User: A leucine on one helix of the target, a UspA domain-containing protein, sits where a nanobody's framework and CDR3 meet. How does the nanobody hold this site?

Target sequence: MKILLAVDGSEYTRKMLDYVAAQRALFDNSHEYTVFNAQTPLPNHAASVVGSQATQDYYREEAQKVLEPAVAALSSRGLRASGTWKAGSAGETIGDFADQNGYDLVIMGSHGHGALGRLVMGSVANRVLAHSKVPVLLVR

Starting nanobody sequence: QVQLQESGGGLVQAGGSLRLSCAASGNISNILLIGWYRQAPGKEREFVAGILGERIVYADSVKGRFTISRDNAKNTVYLQMNSLKPEDTAVYYCAALDAVLATVYWGQGTQVTVSS

Predicted starting complex, target first:
């Protein structure tokens, strides 16, 4: 299976990654794992001021702060994963990426940080479902 | 609670066929994934085929030879195994994943032996 692990650096993401690694008999190395981070877009005004290259460099740097520890945590438990990111609102971006790239399953924490760093309960998952038919597993 | 009971394993000649059955009982309304894993002697358990919602997924090693299907009236999942090879020799386990509790359930396993 192609499995997308949606991450935001919260404790709920960490619990989700621990769950996947603990259920190693089901989530084995015959599956393809991608750790995915949706970066909250800068406001249009701020993006215009700094320019497109600086905006992309900012997104890449912030995404790597989330992606690198997640990939390392999985690797330390014997699961190989790649990391990638995309700028956009979390729910739509996760759903669109999973659908456009042929993922079979999305795994997410039950809570996370939405736009502006707010804790979001289930709304990201609902928006993923609205933007894709890919099955979603929520881990508490 | 979910209970999984496999059947249909046995000894078969290379090129032969077997059909495995997995009967599911208990609270199955929230099952996201139901399917088959296998474990060969001295190897780790590996994915074979699964039904994930309405989607069917196969491991590359079994595509075109194995077919997974479901009878919802009987709450039973089938694995039709055709063109069997000695490397298909394993204990085959039925597995289910509950979407709400994120709980994984396993059957007891059924032995498939393919002689050359």

Reply: Every structure and binding outcome here is computed, with nothing measured. Numbering runs sequentially along each chain, without an antibody scheme.

That leucine is target L26, enclosed by binder Y37, V104 and W106. Binder L32 and L52 cover a hydrophobic patch formed by target L105, P135 and L137, while binder F47 and V57 rest on target M1. Salt bridges join binder E44 to target R24 and binder R55 to target D104.

User: What happens with V to D at position 57 and D to L at position 98 of the binder?

Reply: V57 in CDR2 lies against target M1 and D104, and D98 in CDR3 grazes target L137. The pair brings a large predicted loss, so the starting design remains the current lead. No reliable pose emerges. An aspartate beside target D104 may be repelled, but the two substitutions are not separated.

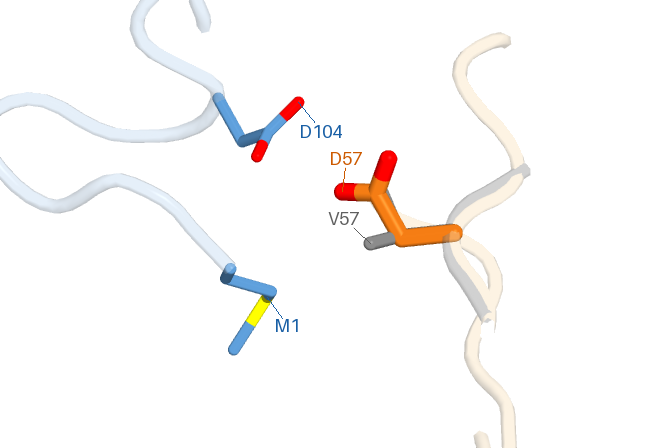
V to D at position 57 is overlaid on the earlier pose, with the old side chain gray, the new one orange and target M1 and D104 blue. These views use one predicted model apiece and draw its polar contacts as dashes; a bond that most other predictions lack is treated as absent in the text.

User: What about L to I at position 32?

Reply: L32 in CDR1 contacts target P135 and L137. Predicted affinity decreases sharply, and the binder has no convincing placement. Isoleucine is equally large but branches closer to the backbone, which suggests that shape matters here as well as hydrophobicity.

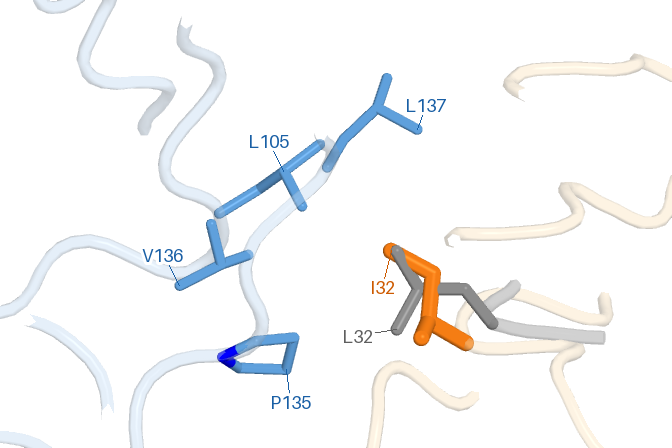
L to I at position 32 appears with target L105, P135, V136 and L137.

User: And V to F at position 57?

Reply: The valine touches target M1 and D104. Predicted affinity is essentially unchanged, so it stays. Phenylalanine meets the same partners, while other contacts shuffle: binder L33 gains target L26, for example, and binder Y37 loses its hydrogen bond to target H31. The gains and losses may cancel.

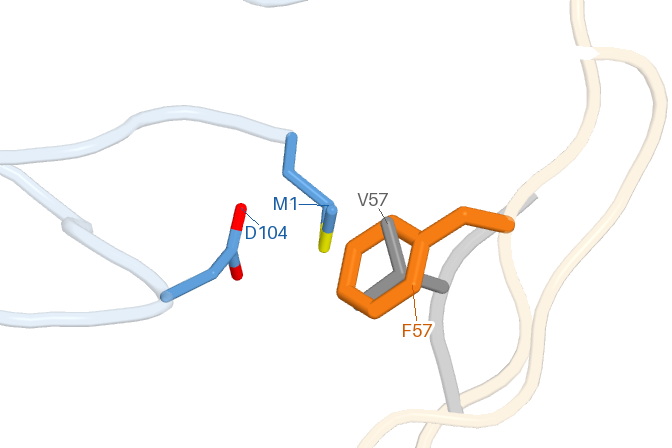
V to F at position 57 is shown beside target M1 and D104.

User: How does G to D at position 53 fare?

Reply: G53 in CDR2 has no consistent contact with the target. The substitution is predicted to stabilize the complex, and this design becomes the current lead. D53 rests against target P135, so the benefit may come from added surface contact or a less flexible loop.

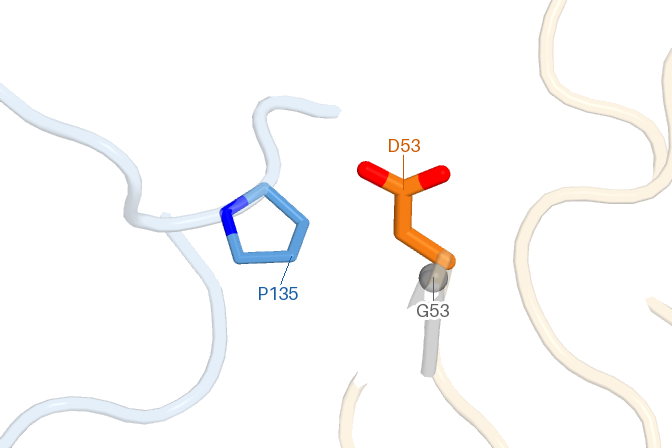
G to D at position 53 is shown with target P135.

User: What of L to P at position 52 with V to P at position 57?

Reply: L52 in CDR2 covers target D104, L105 and P135, while V57 meets target M1 and D104. The design underperforms badly in silico. P57 keeps its partners, but P52 retains only D104. Binder L32 also loses target L137, and binder R55 loses target P135. The prolines may distort the backbone that presents these side chains.

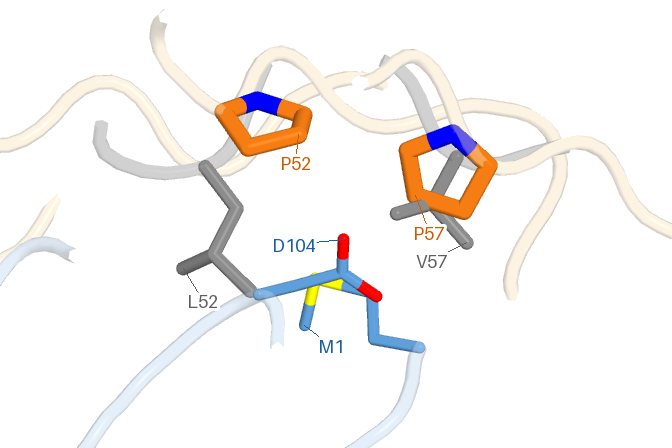
L to P at position 52 and V to P at position 57 appear near target M1 and D104, with the earlier binder overlaid on the new pose.

User: Suppose the substitutions are L to V at position 52 and T to D at position 103?

Reply: L52 again starts against target D104, L105 and P135, and T103 in CDR3 has no regular partner. Predicted affinity increases, and both substitutions enter the current lead. V52 touches only P135, D103 makes no lasting contact, and binder L33 now reaches target M1. The smaller valine might let the binder settle differently, but the contacts do not clearly explain the gain, and neither substitution can be credited alone.

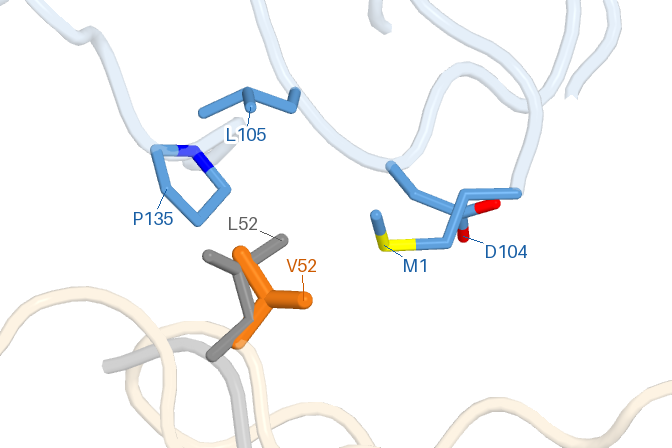
L to V at position 52 is drawn among target M1, D104, L105 and P135.

User: What about L to N at position 32 with L to P at position 101?

Reply: L32 now rests on target L137, and L101 in CDR3 brushes target R140. The pair is predicted to destabilize the complex severely, leaving no dependable pose. A polar amide probably suits the hydrophobic patch poorly, and proline could also bend CDR3.

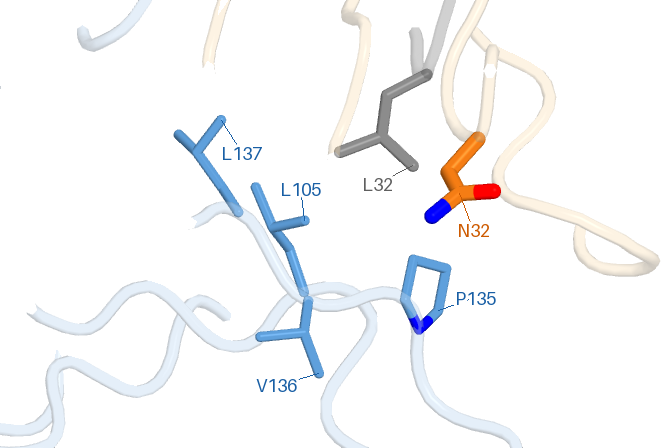
L to N at position 32 appears beside target L105, P135, V136 and L137.

User: And L to W at position 32 with A to R at position 95?

Reply: L32 contacts target L137, while A95, at the base of CDR3, just reaches target L26. The predicted loss is large, and the binding geometry is uncertain. Tryptophan may be too bulky, or arginine may bring charge too close to the target leucine.

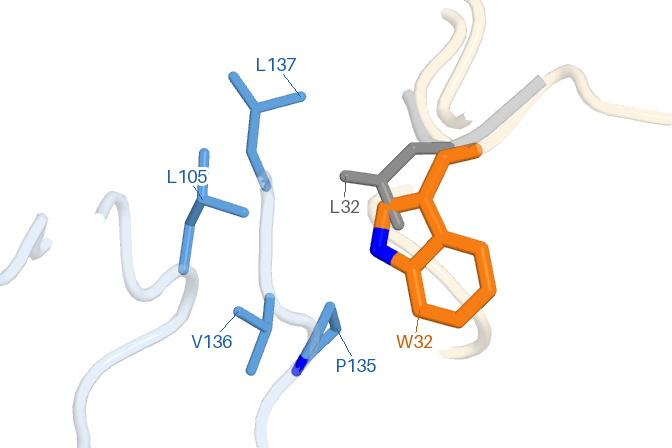
L to W at position 32 is overlaid on the earlier pose near target L105, P135, V136 and L137.

User: How do L to W at position 33 and V to S at position 100 fare?

Reply: L33 in CDR1 touches target M1, and V100 in CDR3 skims target R140. This design underperforms in silico. W33 spreads across target M1, L26, F27, H31 and L105, binder V52 gains M1 and L105, and S100 still skims R140. However, the salt bridge from binder E44 to target R24 disappears. The large ring may shift the binder, though serine could contribute too. More contact does not guarantee a better design.

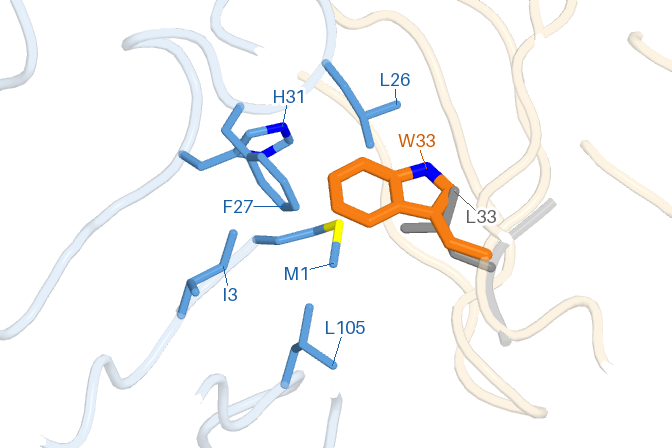
L to W at position 33 is shown among target M1, I3, L26, F27, H31 and L105.

User: What does L to Q at position 101 do?

Reply: L101 has only a glancing contact with target R140. Predicted affinity holds about level, and the current lead keeps leucine. Glutamine finds no steady partner, suggesting that this side chain contributes little to the interface.

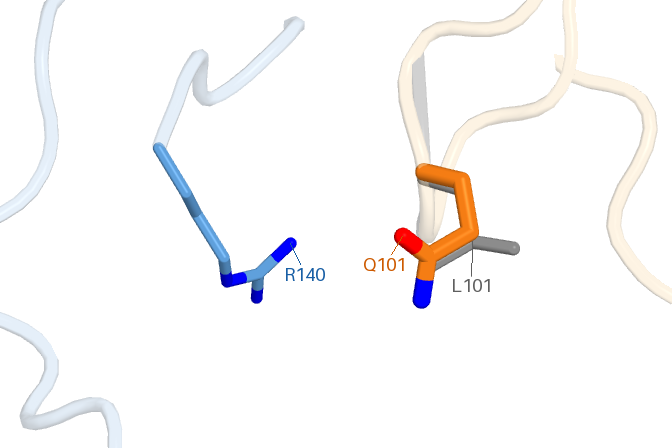
L to Q at position 101 is drawn with target R140.

User: What about L to F at position 32 and V to F at position 52?

Reply: L32 lies on target L137, and V52 on target P135. Predicted affinity decreases steeply. With no trustworthy pose, crowding of the patch by the aromatic rings is only a plausible explanation.

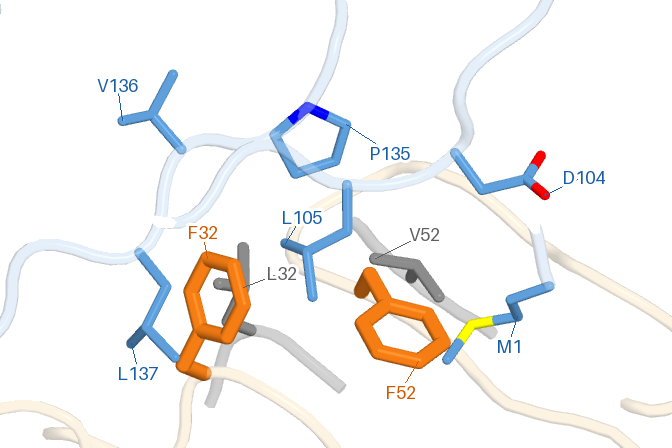
L to F at position 32 and V to F at position 52 appear with target M1, D104, L105, P135, V136 and L137.

User: And L to Y at position 33 with A to P at position 99?

Reply: L33 meets target M1, and A99 in CDR3 lightly touches target L137 and L138. The result is a large predicted loss. Y33 adds target L26 and P99 keeps its faint contacts, but binder L97 loses L26 and binder E44 loses its salt bridge to target R24. Tyrosine may displace L97, while proline may strain CDR3.

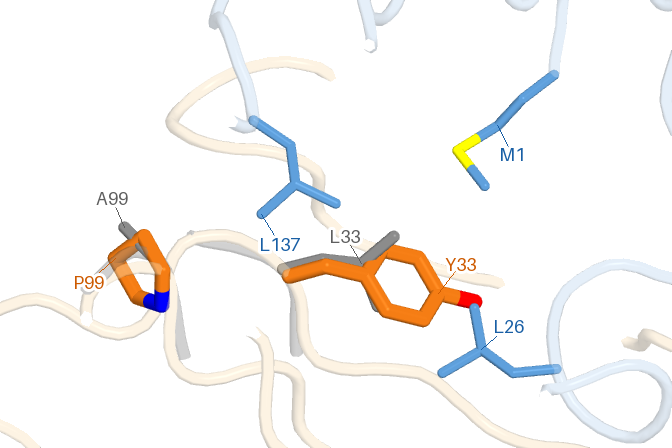
L to Y at position 33 and A to P at position 99 are shown with target M1, L26 and L137.

User: What follows from A to G at position 99 and A to L at position 102?

Reply: A99 grazes target L137 and L138. A102, also in CDR3, leans on target Y19 and hydrogen bonds to it through its own backbone. The design outperforms the current lead in silico and replaces it. L102 preserves both Y19 interactions and extends to target L137 and V139, while G99 stays peripheral. Leucine plausibly fills hydrophobic space between the target's helix and strand, though this pair alone cannot assign the credit.

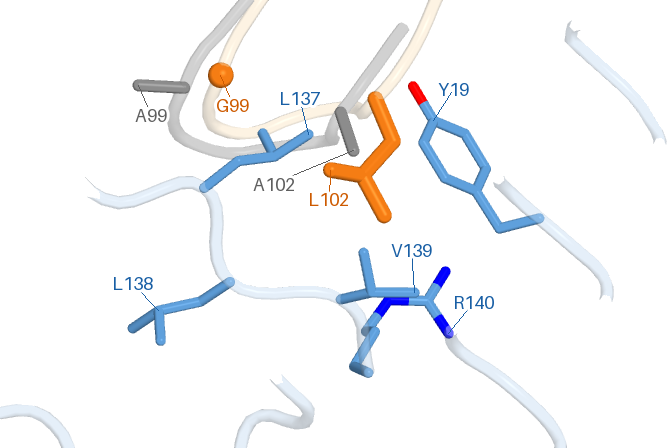
A to L at position 102 and A to G at position 99 appear with target Y19, L137, L138, V139 and R140.

User: How about R to L at position 55 with L to E at position 97?

Reply: R55 in CDR2 now simply rests on target P135, and L97 in CDR3 spans target L26 and L137. The pair is predicted to destabilize the complex greatly, and no credible pose remains. Burying glutamate between leucines is a likely cost, although removing arginine may also matter.

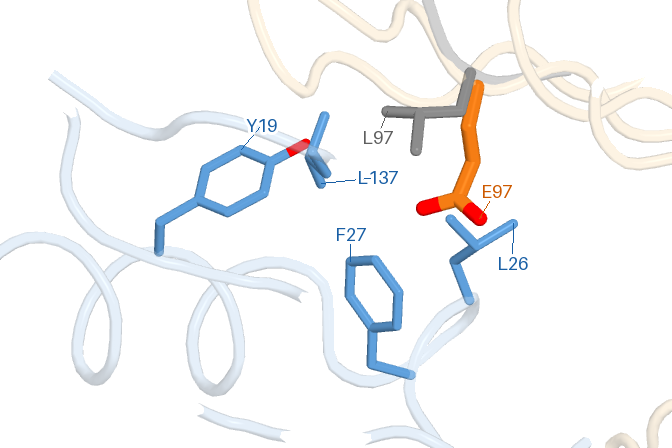
L to E at position 97 is overlaid on the earlier pose beside target Y19, L26, F27 and L137.

User: What happens with G to A at position 99?

Reply: G99 only brushes target L137 and L138. The reversal is about neutral in silico, so glycine stays. Alanine makes the same marginal contacts, which points to L102 as the source of the earlier predicted gain.

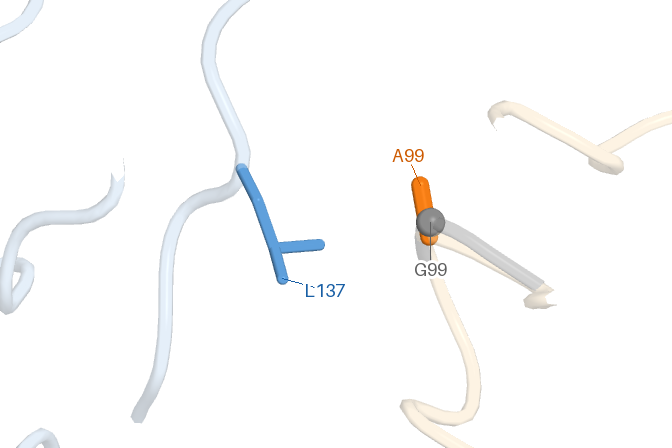
G to A at position 99 is shown near target L137.

User: And L to Y at position 102?

Reply: L102 contacts target Y19, L137 and V139. Predicted affinity decreases by a wide margin. Tyrosine retains Y19, including the backbone hydrogen bond, and V139, but loses L137. Its rigid ring probably cannot follow the surface that leucine fits.

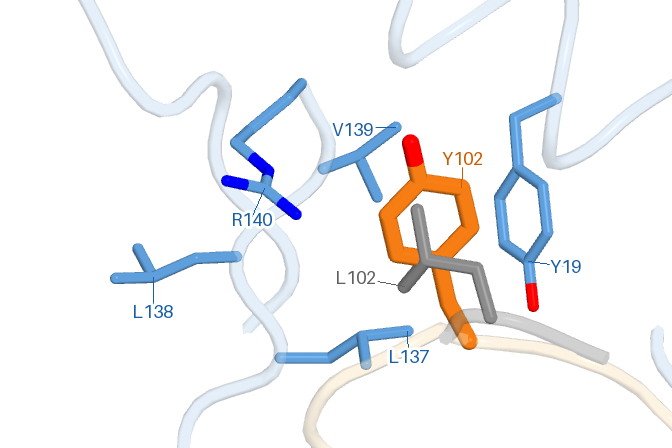
L to Y at position 102 is drawn among target Y19, L137, L138, V139 and R140.

User: What about L to Y at position 33 with D to E at position 53?

Reply: L33 touches target M1, and D53 touches target P135. There is a predicted loss, so neither substitution is kept. E53 still meets P135, while Y33 again adds target L26 as binder L97 loses it. That recurrence suggests competition for L26, although tyrosine is never tested alone.

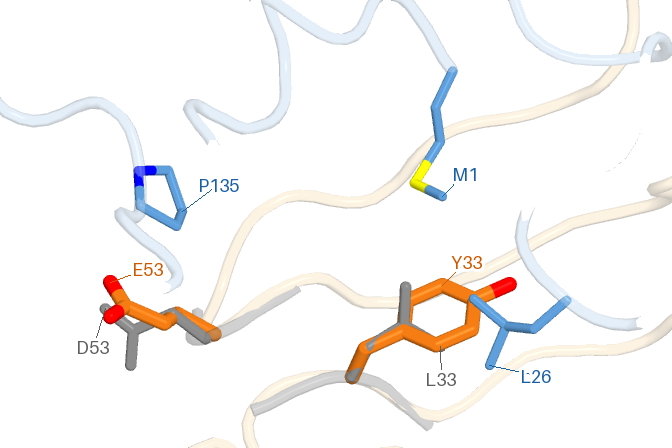
L to Y at position 33 and D to E at position 53 appear with target M1, L26 and P135.

User: Which design comes out best overall?

Reply: The best in silico is: QVQLQESGGGLVQAGGSLRLSCAASGNISNILLIGWYRQAPGKEREFVAGIVDERIVYADSVKGRFTISRDNAKNTVYLQMNSLKPEDTAVYYCAALDGVLLDVYWGQGTQVTVSS

It carries L to V at position 52, G to D at position 53, A to G at position 99, A to L at position 102 and T to D at position 103. Its predicted gain over the start is large, and its interface is confidently modelled.

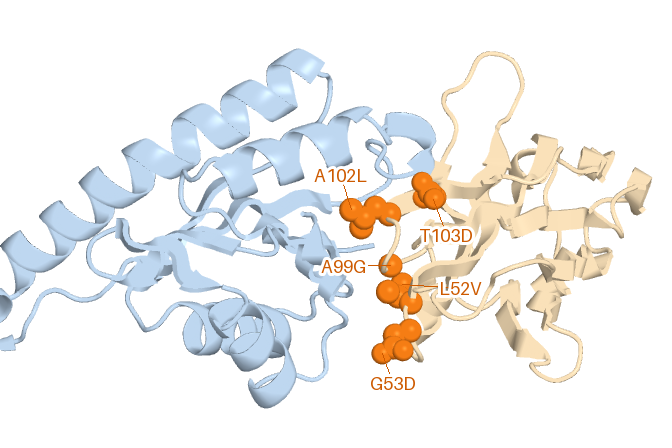
The whole final complex shows the target in pale blue and the binder in pale orange, with side chains that differ from the start as orange spheres.

User: What does this target want from a binder?

Reply: The predictions favor closely fitted aliphatic side chains over the target's hydrophobic surface. Binder L32, L97 and L102 converge on target L137, with L97 also reaching target L26 and L102 reaching target Y19 and V139. Every design replacing L32 fares far worse, even with isoleucine alone, and at position 102 leucine is favored over both alanine and tyrosine.

Binder Y37, V104 and W106 surround target L26, and binder F47 covers target M1 and H31, though none of these is varied. Binder V52, D53 and R55 gather at target P135, with aspartate favored over glycine at position 53. Against target M1, the predictions favor leucine at binder position 33 and accept valine or phenylalanine at 57. Peripheral positions 99 and 101 tolerate mild changes.

On the less certain evidence of paired substitutions, the predictions favor avoiding aromatic rings at binder positions 32, 33 and 52, prolines in CDR2 and CDR3, an acid facing target D104, and charges beside target L26.